# Fitting a nanobody to an eL8/eL30-family protein

The surface covered by this nanobody had three parts: a loop, the strands beside it, and a helix that mixed greasy and charged side chains. It belonged to a ribosomal protein eL8/eL30/eS12/Gadd45 domain-containing protein from a Gemmatimonadota bacterium, and the sequence used may represent just one domain. All structures and binding outcomes here were computed, and none was measured.

Target sequence: MSPRNRRADALRILGLARRAGALLLGTGAVRTGLRDGKVELVLLAEDAAPAQADKIERLLRHGEVPVRHFGRRAELGAAVGGPPYTAVGVTQDGFAVRLLRELDESAGPHAGEPRALEDDQTYAG

Starting nanobody, 114 residues: QVQLVESGGGLVQAEGSLRLSCLVSGDVSNIVMMGWYRQAPGKQREFVARIDASGSTAYADSVRGRFTISKDNSKKTLYLQMGSLQPEDTAVYYCRLMWDGAYWGQGTQVTVSS

Predicted structure:
């Protein structure tokens, strides 16, 4: 049985967004974009240091811009043709919608295996 | 085609309450996120509240504790319950839908008199 590969689809969408000029790459660009109101969605790498993730999440604590933990830094880098990135900001609503759909469907009725690991103390909000 | 129709606005006294509704019409499934924004005269549109597909919510600081966003998926309707209204809440309130891109309603006027 082949599970749906939503991770690969999200990475492909990210590559499309890069080619469309719809991304801000790296923690500095993302923080600047957040302050300028240009960001529709933030992706934080799954292997981001908690202190770095927290700095971005504090800029977002009052909620306008959604944040999702997705992808290792190396995966995000490879998807956009660049170095490993801790954070990627999505600046266009169409790409933000497509990414959110892929990422949030992993939390709904599953199309693949149940989650194998749960650790409610790691990045529990 | 997708259309958003806000309703429930009007004139209310300070400390009063209103409930806004936003009906989503058209062939729409798997909505990713919905939200409310507002725009006072001469100001930029500002974020009020959002709710994602899982039901997770977020609020602007200026409305937290006073406003509640909710949705009814079977009626394709988004709500904003507004309590403890103040004159500075006076604005046109807009519904925003994120489905295959972002969509906006025409807005509904809320006026809070002192």
């Amino acid at each position: 049985m082949s599970p749906r590969n939503r991770r690969a689809d999200a990475l492909r969408i990210l590559g499309l967004a890069r080619r469309a000029g719809a991304l801000l790459l790296g923690t500095g660009a993302v923080r600047t974009g957040l302050r300028d109101g240009k960001v529709e969605l933030v992706l934080l790498a799954e292997d981001a240091a908690p202190a770095q993730a927290d700095k971005i999440e504090r800029l977002l604590r009052h909620g306008e811009v959604p944040v999702r933990h997705f992808g290792r830094r190396a995966e995000l880098g490879a998807a956009v043709g660049g170095p490993p990135y801790t954070a990627v900001g999505v600046t266009q609503d169409g790409f933000a919608v497509r990414l959110l759909r892929e990422l949030d469907e992993s939390a709904g009725p599953h199309a693949g295996e149940p989650r194998a690991l749960e650790d409610d103390q790691t990045y529990a909000g | 085609q997708v259309q958003l129709v806000e309703s429930g606005g009007g004139l209310v006294q300070a400390e009063g309450s209103l409930r806004l509704s936003c009906l989503v019409s058209g062939d729409v499934s798997n909505i990713v996120m919905m939200g409310w924004y507002r725009q006072a005269p001469g100001k930029q549109r500002e974020f009020v509240a959002r709710i994602d597909a899982s039901g997770s919510t977020a609020y602007a600081d200026s409305v937290r504790g006073r406003f509640t966003i909710s949705k009814d998926n079977s009626k394709k309707t988004l709500y904003l319950q507004m309590g403890s209204l103040q004159p500075e809440d006076t604005a046109v309130y807009y519904c925003r839908l994120m489905w295959d891109g972002a969509y906006w309603g025409q807005g509904t006027q809320v006026t809070v008199s002192s």

Residues are numbered sequentially along each chain, without an antibody numbering scheme. At the start, the binder's F47, R50 and A58 met the target's H62–P66 loop, while binder D52 and R96 formed salt bridges with target R68 and E40, respectively. Parts of the binder's CDR1 and CDR3 loops lay against the target helix that includes D93, V97, L100 and R101. Each trial made substitutions in the baseline, meaning the best binder up to that point.

## Trial 1: D100E and G101D

When D100E and G101D were made together, predicted binding was much poorer. Both CDR3 residues had only grazed the target helix, and the variant could not be placed on the target with confidence. Binder G101 had been near target D93, so an aspartate there may have met repulsion, although the longer acid at position 100 could also have contributed. Neither substitution was kept.

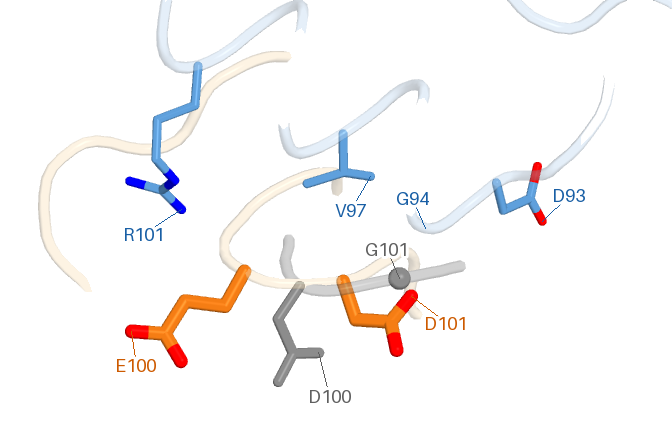
D100E and G101D near target D93, G94, V97 and R101, with old side chains gray, new ones orange and target residues blue. Throughout, dashed lines are the polar contacts of just the one model drawn; the text goes by what most predictions agree on, which may be fewer bonds.

## Trial 2: W99Y

With W99Y in place, the binder matched the baseline in predicted binding. This CDR3 residue made a backbone hydrogen bond to target R101, and tyrosine preserved it, as one might expect when the side chain is not the donor or acceptor. The binder settled a little differently, bringing its R50 against target G63, but W99 stayed in the baseline.

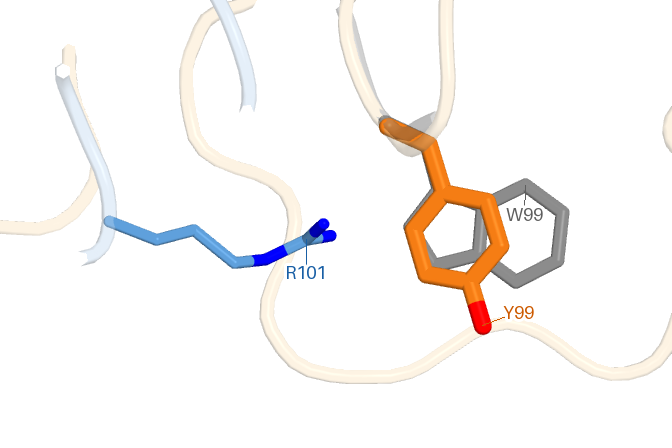
W99Y beside target R101, with the old binder superimposed on the new pose.

## Trial 3: D52E

In the binder's CDR2, D52E strengthened predicted binding. Both acids formed a salt bridge with target R68, and both lay near the like charge of target D104. The binder repositioned, so glutamate's extra methylene may have allowed a more comfortable approach to the arginine, though the contacts alone did not explain the gain. E52 was carried forward.

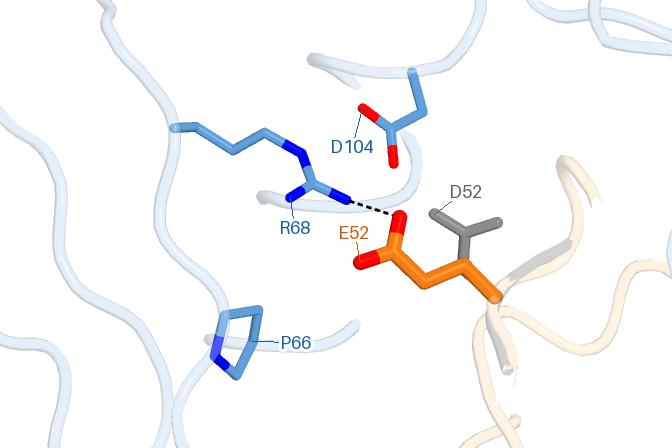
D52E with target P66, R68 and D104, the old binder overlaid on the new pose.

## Trial 4: W99S and G101P

For predicted binding, W99S with G101P was very harmful. Binder S99 lost the backbone hydrogen bond to target R101 and merely brushed V97, while P101 made no lasting contact. Binder A102 also lost a backbone hydrogen bond it had been making to target D93.

The rearranged complex gained contacts from binder N30, R96 and M98 to target R101, D93 and L100, respectively, but these did not compensate. Removing a large ring while introducing a rigid proline may have reshaped CDR3. Both substitutions were dropped.

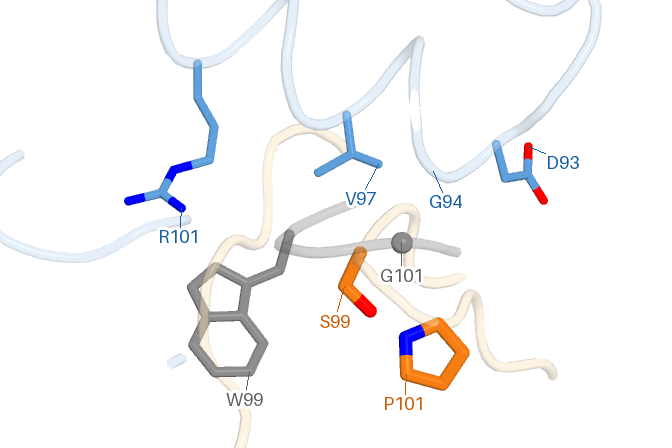
W99S and G101P beside target D93, G94, V97 and R101.

## Trial 5: W99V, G101S and A102S

Under W99V, G101S and A102S, the modelled interface became weaker. Binder V99 retained the backbone bond to target R101, and S101 only skimmed target D93. Binder S102 kept alanine's contacts with D93 and added another hydrogen bond to it. An extra bond was therefore no guarantee of improvement. Losing aromatic bulk at position 99 was one possible cost, but the three effects could not be separated, and the baseline stood.

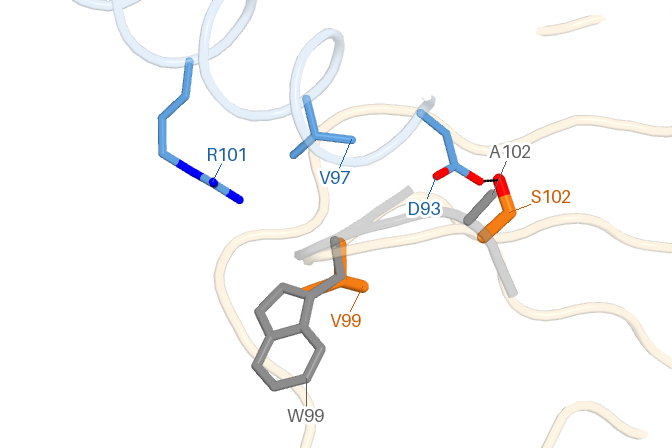
A102S and W99V with target D93, V97 and R101.

## Trial 6: G101Y

When G101Y was made, predicted binding was comparable to the baseline. Despite its size, the CDR3 tyrosine had only the same glancing contact with target D93, G94 and V97 as glycine. The position apparently had room for a large side chain but offered the ring little to rest against. G101 was retained.

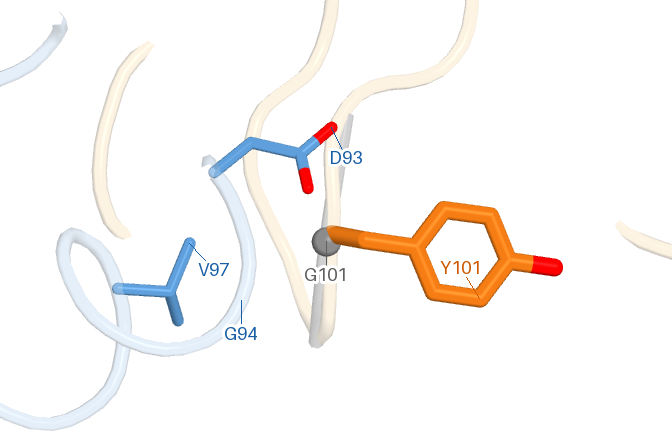
G101Y near target D93, G94 and V97.

## Trial 7: R50Y and R96H

With R50Y and R96H in place, the binder fell far below the baseline in predicted binding, and no reliable arrangement of the complex emerged. Binder R50, in CDR2, had hydrogen-bonded to the backbone of target G63 and rested against P66. Binder R96, in CDR3, had paired with target E40. Tyrosine lacks arginine's charged, multiple-donor tip, and histidine is shorter and usually neutral. Either loss could have been decisive, and both arginines stayed.

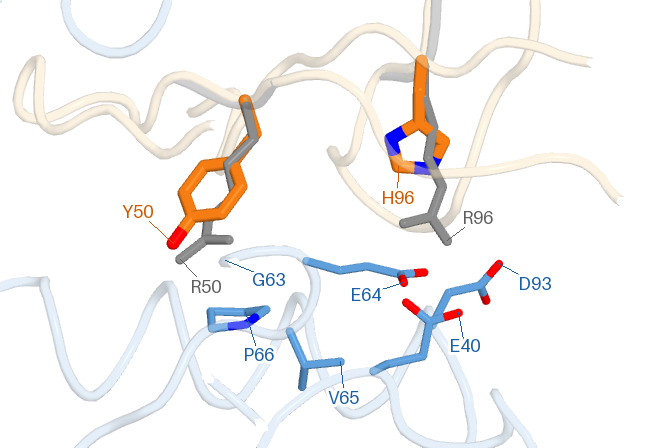
R50Y and R96H overlaid on the earlier design's pose, near target E40, G63–P66 and D93.

## Trial 8: G55E

At CDR2 position 55, G55E left predicted binding essentially unchanged. Neither glycine nor glutamate made a persistent contact with the target, so the new charge presumably faced solvent, where it had no partner to attract or repel. It was not adopted.

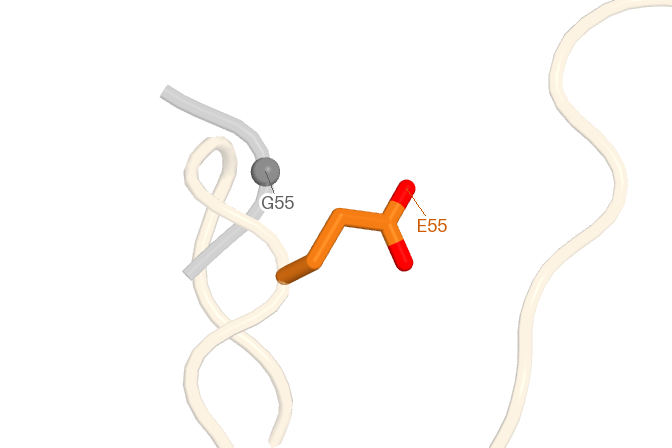
G55E, with no target residue near enough to be drawn.

## Trial 9: V32E, R50S and M98F

For predicted binding, the combination of V32E, R50S and M98F was severely harmful, leaving no dependable model of the complex. Binder V32 in CDR1 had nestled against target L100 and R101, and M98 in CDR3 against target V97. The variant put a charge at one of these greasy contacts and a rigid ring at the other, while serine at position 50 probably could not reach the target loop as arginine had. Any of these might have contributed, and all were discarded.

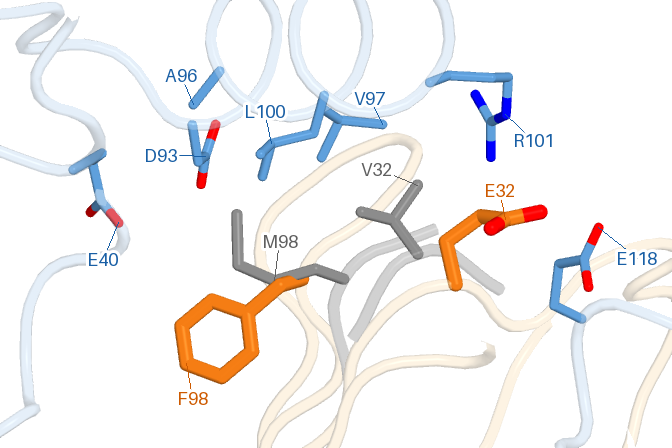
V32E and M98F overlaid on the earlier design's pose, with target residues including V97, L100 and R101.

## Trial 10: V32A and W99M

Under V32A and W99M, the interface was predicted to be much weaker. Binder A32 no longer held valine's contact with target L100 and R101, whereas M99 kept the backbone bond to R101. The lost packing suggested that position 32 needed more nonpolar bulk than alanine supplies. However, the aromatic ring at position 99 disappeared too, so V32A could not take all the blame. The baseline was unchanged.

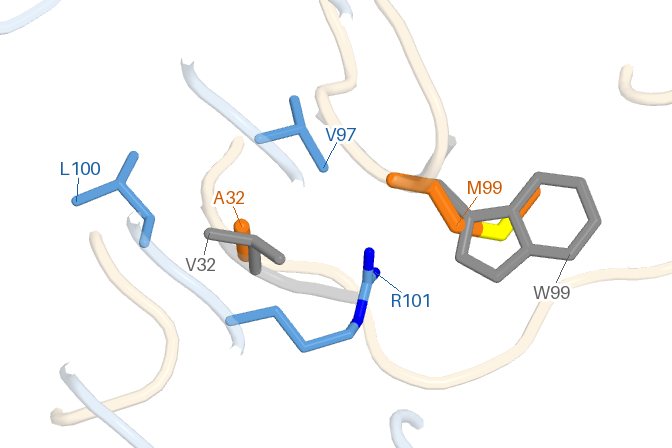
V32A and W99M beside target V97, L100 and R101.

## Trial 11: N30G, A53S and W99Y

When N30G, A53S and W99Y were combined, expected binding was similar to the baseline. Binder G30 in CDR1 and Y99 in CDR3 both maintained their backbone hydrogen bonds to target R101, and position 53 in CDR2 stayed clear of the target. Since glycine could make the bond at position 30, the asparagine side chain seemed dispensable. None of the three was carried forward.

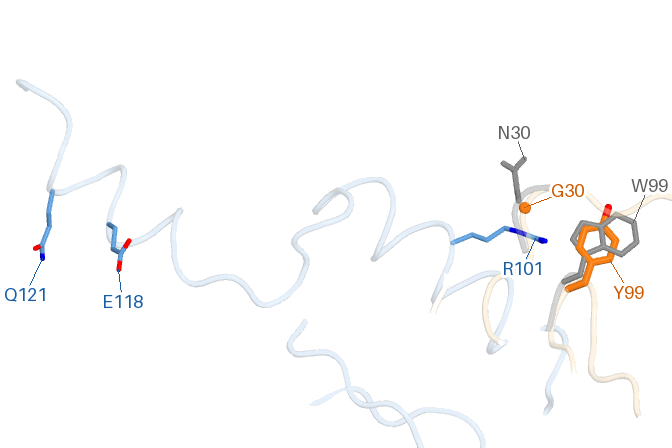
N30G and W99Y with target R101, E118 and Q121.

## Trial 12: S29L

With S29L in place, the binder was level with the baseline in predicted binding. The CDR1 serine had brushed target R101 and Y123, while leucine leaned against D120 in the target's C-terminal tail. A greasy side chain probably gained little from touching an acid at the edge of the site, and S29 remained.

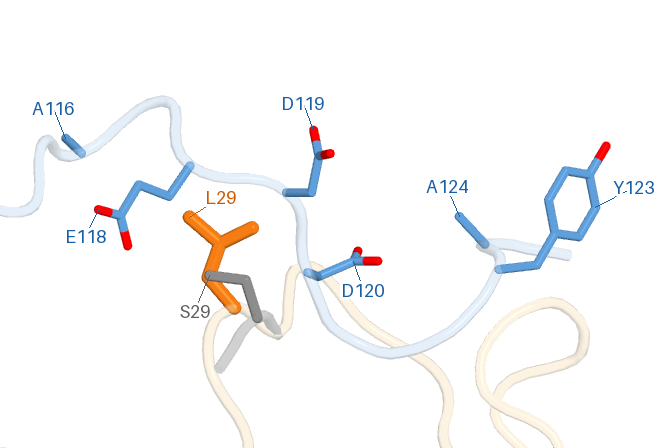
S29L near target A116, E118–D120, Y123 and A124.

## Trial 13: G55D, W99Y and G101R

Spanning CDR2 and CDR3, G55D, W99Y and G101R together strengthened predicted binding. Binder D55 made no regular contact, Y99 preserved the backbone bond to target R101, and the binder's new R101 lightly touched target D93 and V97.

A positive charge near D93 was a plausible benefit, especially as W99Y alone and another acid at position 55 had been neutral earlier. Yet no salt bridge to D93 was seen for the new arginine, and it was never tested alone. All three substitutions entered the baseline.

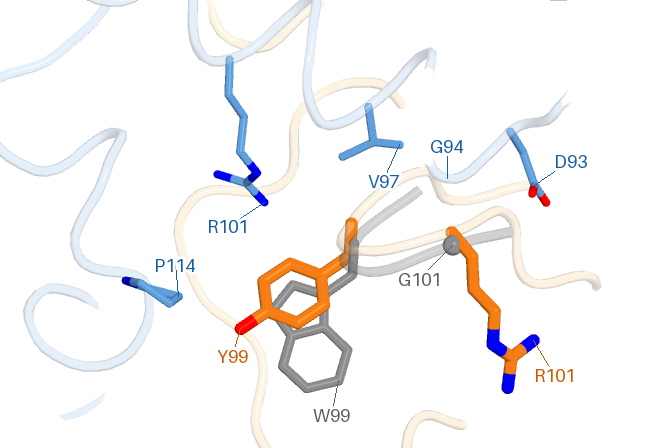
W99Y and G101R with target D93, G94, V97, R101 and P114.

## Trial 14: S29R

For predicted binding, S29R was inconsequential. Serine had grazed target R101, and arginine did the same while also brushing target A116. Like leucine before it, the longer side chain apparently found nothing useful at this CDR1 position, so it was not kept.

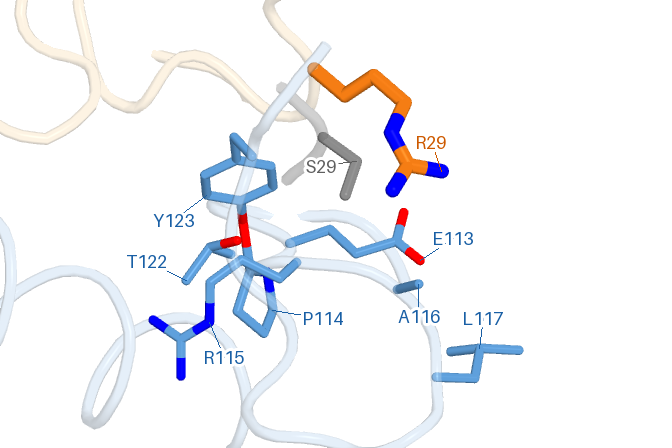
S29R near target E113–L117, T122 and Y123.

## Trial 15: Y59W and Y99W

Under Y59W and Y99W, the modelled interface was neither stronger nor weaker. Either ring at CDR2 position 59 only skimmed target H62, and the restored W99 kept the backbone bond to target R101. Binder D55 came to rest against target Y123 without evident benefit. Tyrosine and tryptophan again looked interchangeable at position 99, and the baseline kept both tyrosines.

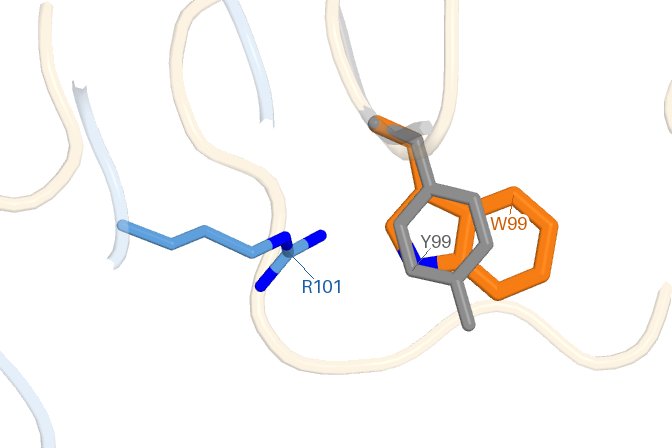
Y99W beside target R101, with the old binder superimposed on the new pose.

## Trial 16: N30P and E52Q

When N30P and E52Q were made, predicted binding was far poorer. Binder P30 still made the backbone bond to target R101, but Q52 reduced the salt bridge with target R68 to a hydrogen bond. Binder R50 also lost a bond it had been making to the backbone of target E64.

Removing the charge ended the like-charge pairing with target D104, so the decline hinted that attraction to R68 mattered more. Proline could also have strained CDR1, however. Neither substitution was retained.

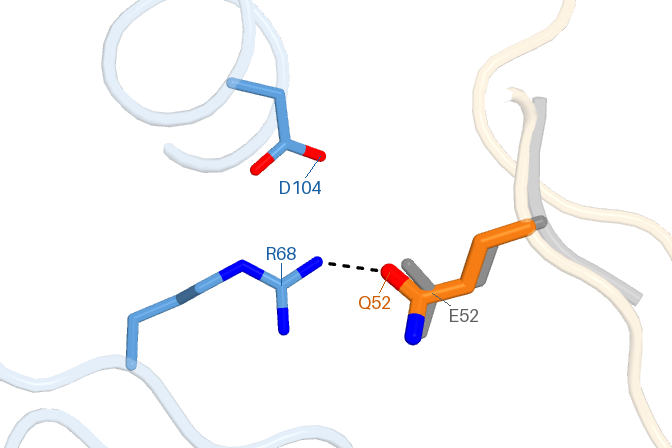
E52Q with target R68 and D104.

## Trial 17: G26S and A58Y

With G26S and A58Y in place, the binder outperformed the baseline in predicted binding. Position 26 in CDR1 had no sustained contact before or after. In CDR2, Y58 lay against target G63 as alanine had, and the repositioned binder gained a hydrogen bond from framework Y37 to target E64. A flat ring can cover the backbone that a glycine leaves exposed, making A58Y the likelier contributor, although it was not isolated. Both substitutions were carried forward.

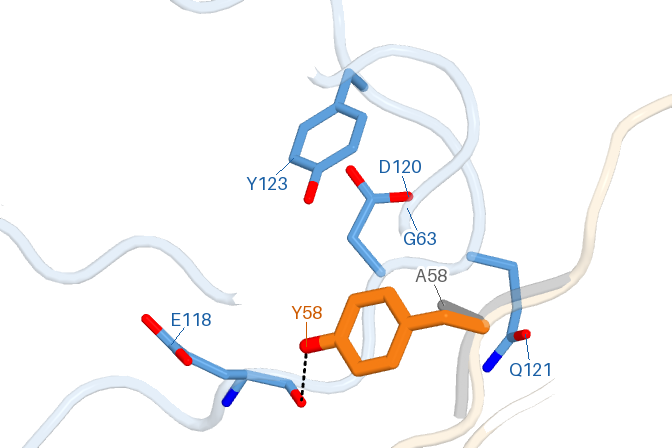
A58Y with target G63, E118, D120, Q121 and Y123, the old binder overlaid on the new pose.

## Trial 18: A53S

In CDR2, A53S left predicted binding much as it was. Neither residue engaged the target, so the added hydroxyl presumably had no partner across the interface. This agreed with its earlier appearance in a neutral combination, and A53 stayed.

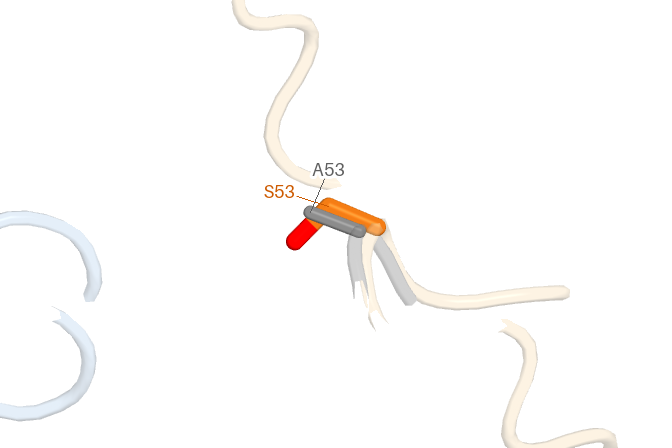
A53S, with no target residue close enough to be shown.

## Trial 19: R50Y, E52W and Y59N

For predicted binding, R50Y, E52W and Y59N together were very damaging, and the variant had no trustworthy placement on the target. Binder R50 had hydrogen-bonded to the backbone of target G63 and E64 and lain against E64 and P66, while E52 had paired with target R68. Replacing both charged residues with rings probably cost more than changing Y59, which had only brushed target H62. All three substitutions were discarded.

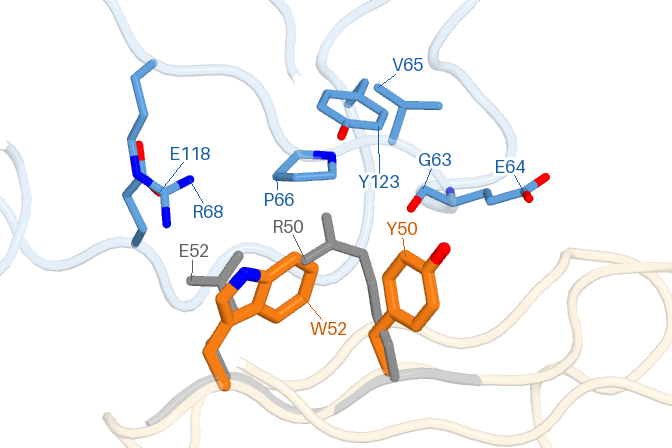
E52W and R50Y overlaid on the earlier design's pose, near target G63–P66, R68, E118 and Y123.

## What the predictions favored

The best design came from trial 17 and carried G26S, D52E, G55D, A58Y, W99Y and G101R. Its interface was modelled with confidence, and its predicted binding was far better than that of the starting nanobody.

Final sequence: QVQLVESGGGLVQAEGSLRLSCLVSSDVSNIVMMGWYRQAPGKQREFVARIEASDSTYYADSVRGRFTISKDNSKKTLYLQMGSLQPEDTAVYYCRLMYDRAYWGQGTQVTVSS

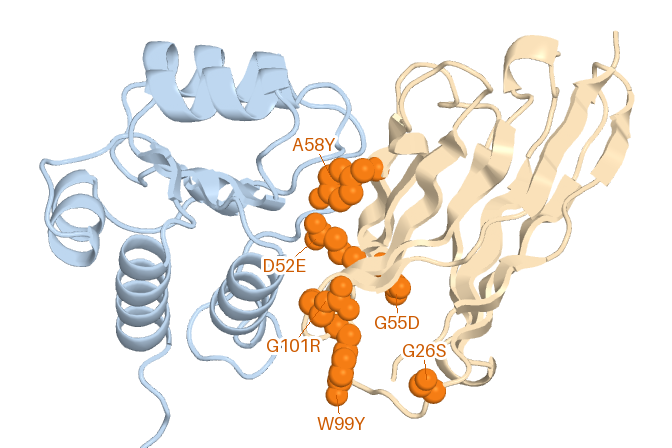
The whole final complex, with the target pale blue, the binder pale orange and side chains that differ from the start shown as orange spheres.

At the target's loop, the predictions favored binder R50 bonding to the G63 and E64 backbone, surrounded by aromatic Y37, F47 and Y58, with M33 against target P66. On the strands, the best design paired opposite charges: binder E52 with target R68, and binder R96 with target E40. Glutamate in place of aspartate at position 52 was the only gain traced to a single substitution.

Along the helix, the predictions favored nonpolar V32 and M98 against target L100 and V97, respectively, and tyrosine or tryptophan at binder position 99. Backbone bonds joined binder positions 30 and 99 to target R101, and binder A102 to target D93. Arginine at binder position 101 was possibly helpful, while the substitutions tried at 29, 53 and 55 showed no benefit of their own.

The predictions argued against replacing binder R50 or R96, removing the charge at 52, shrinking or charging V32, losing the ring at 99, and placing aspartate or proline at 101. Each of these warnings came from combined substitutions, so the cost of any one alone remained uncertain.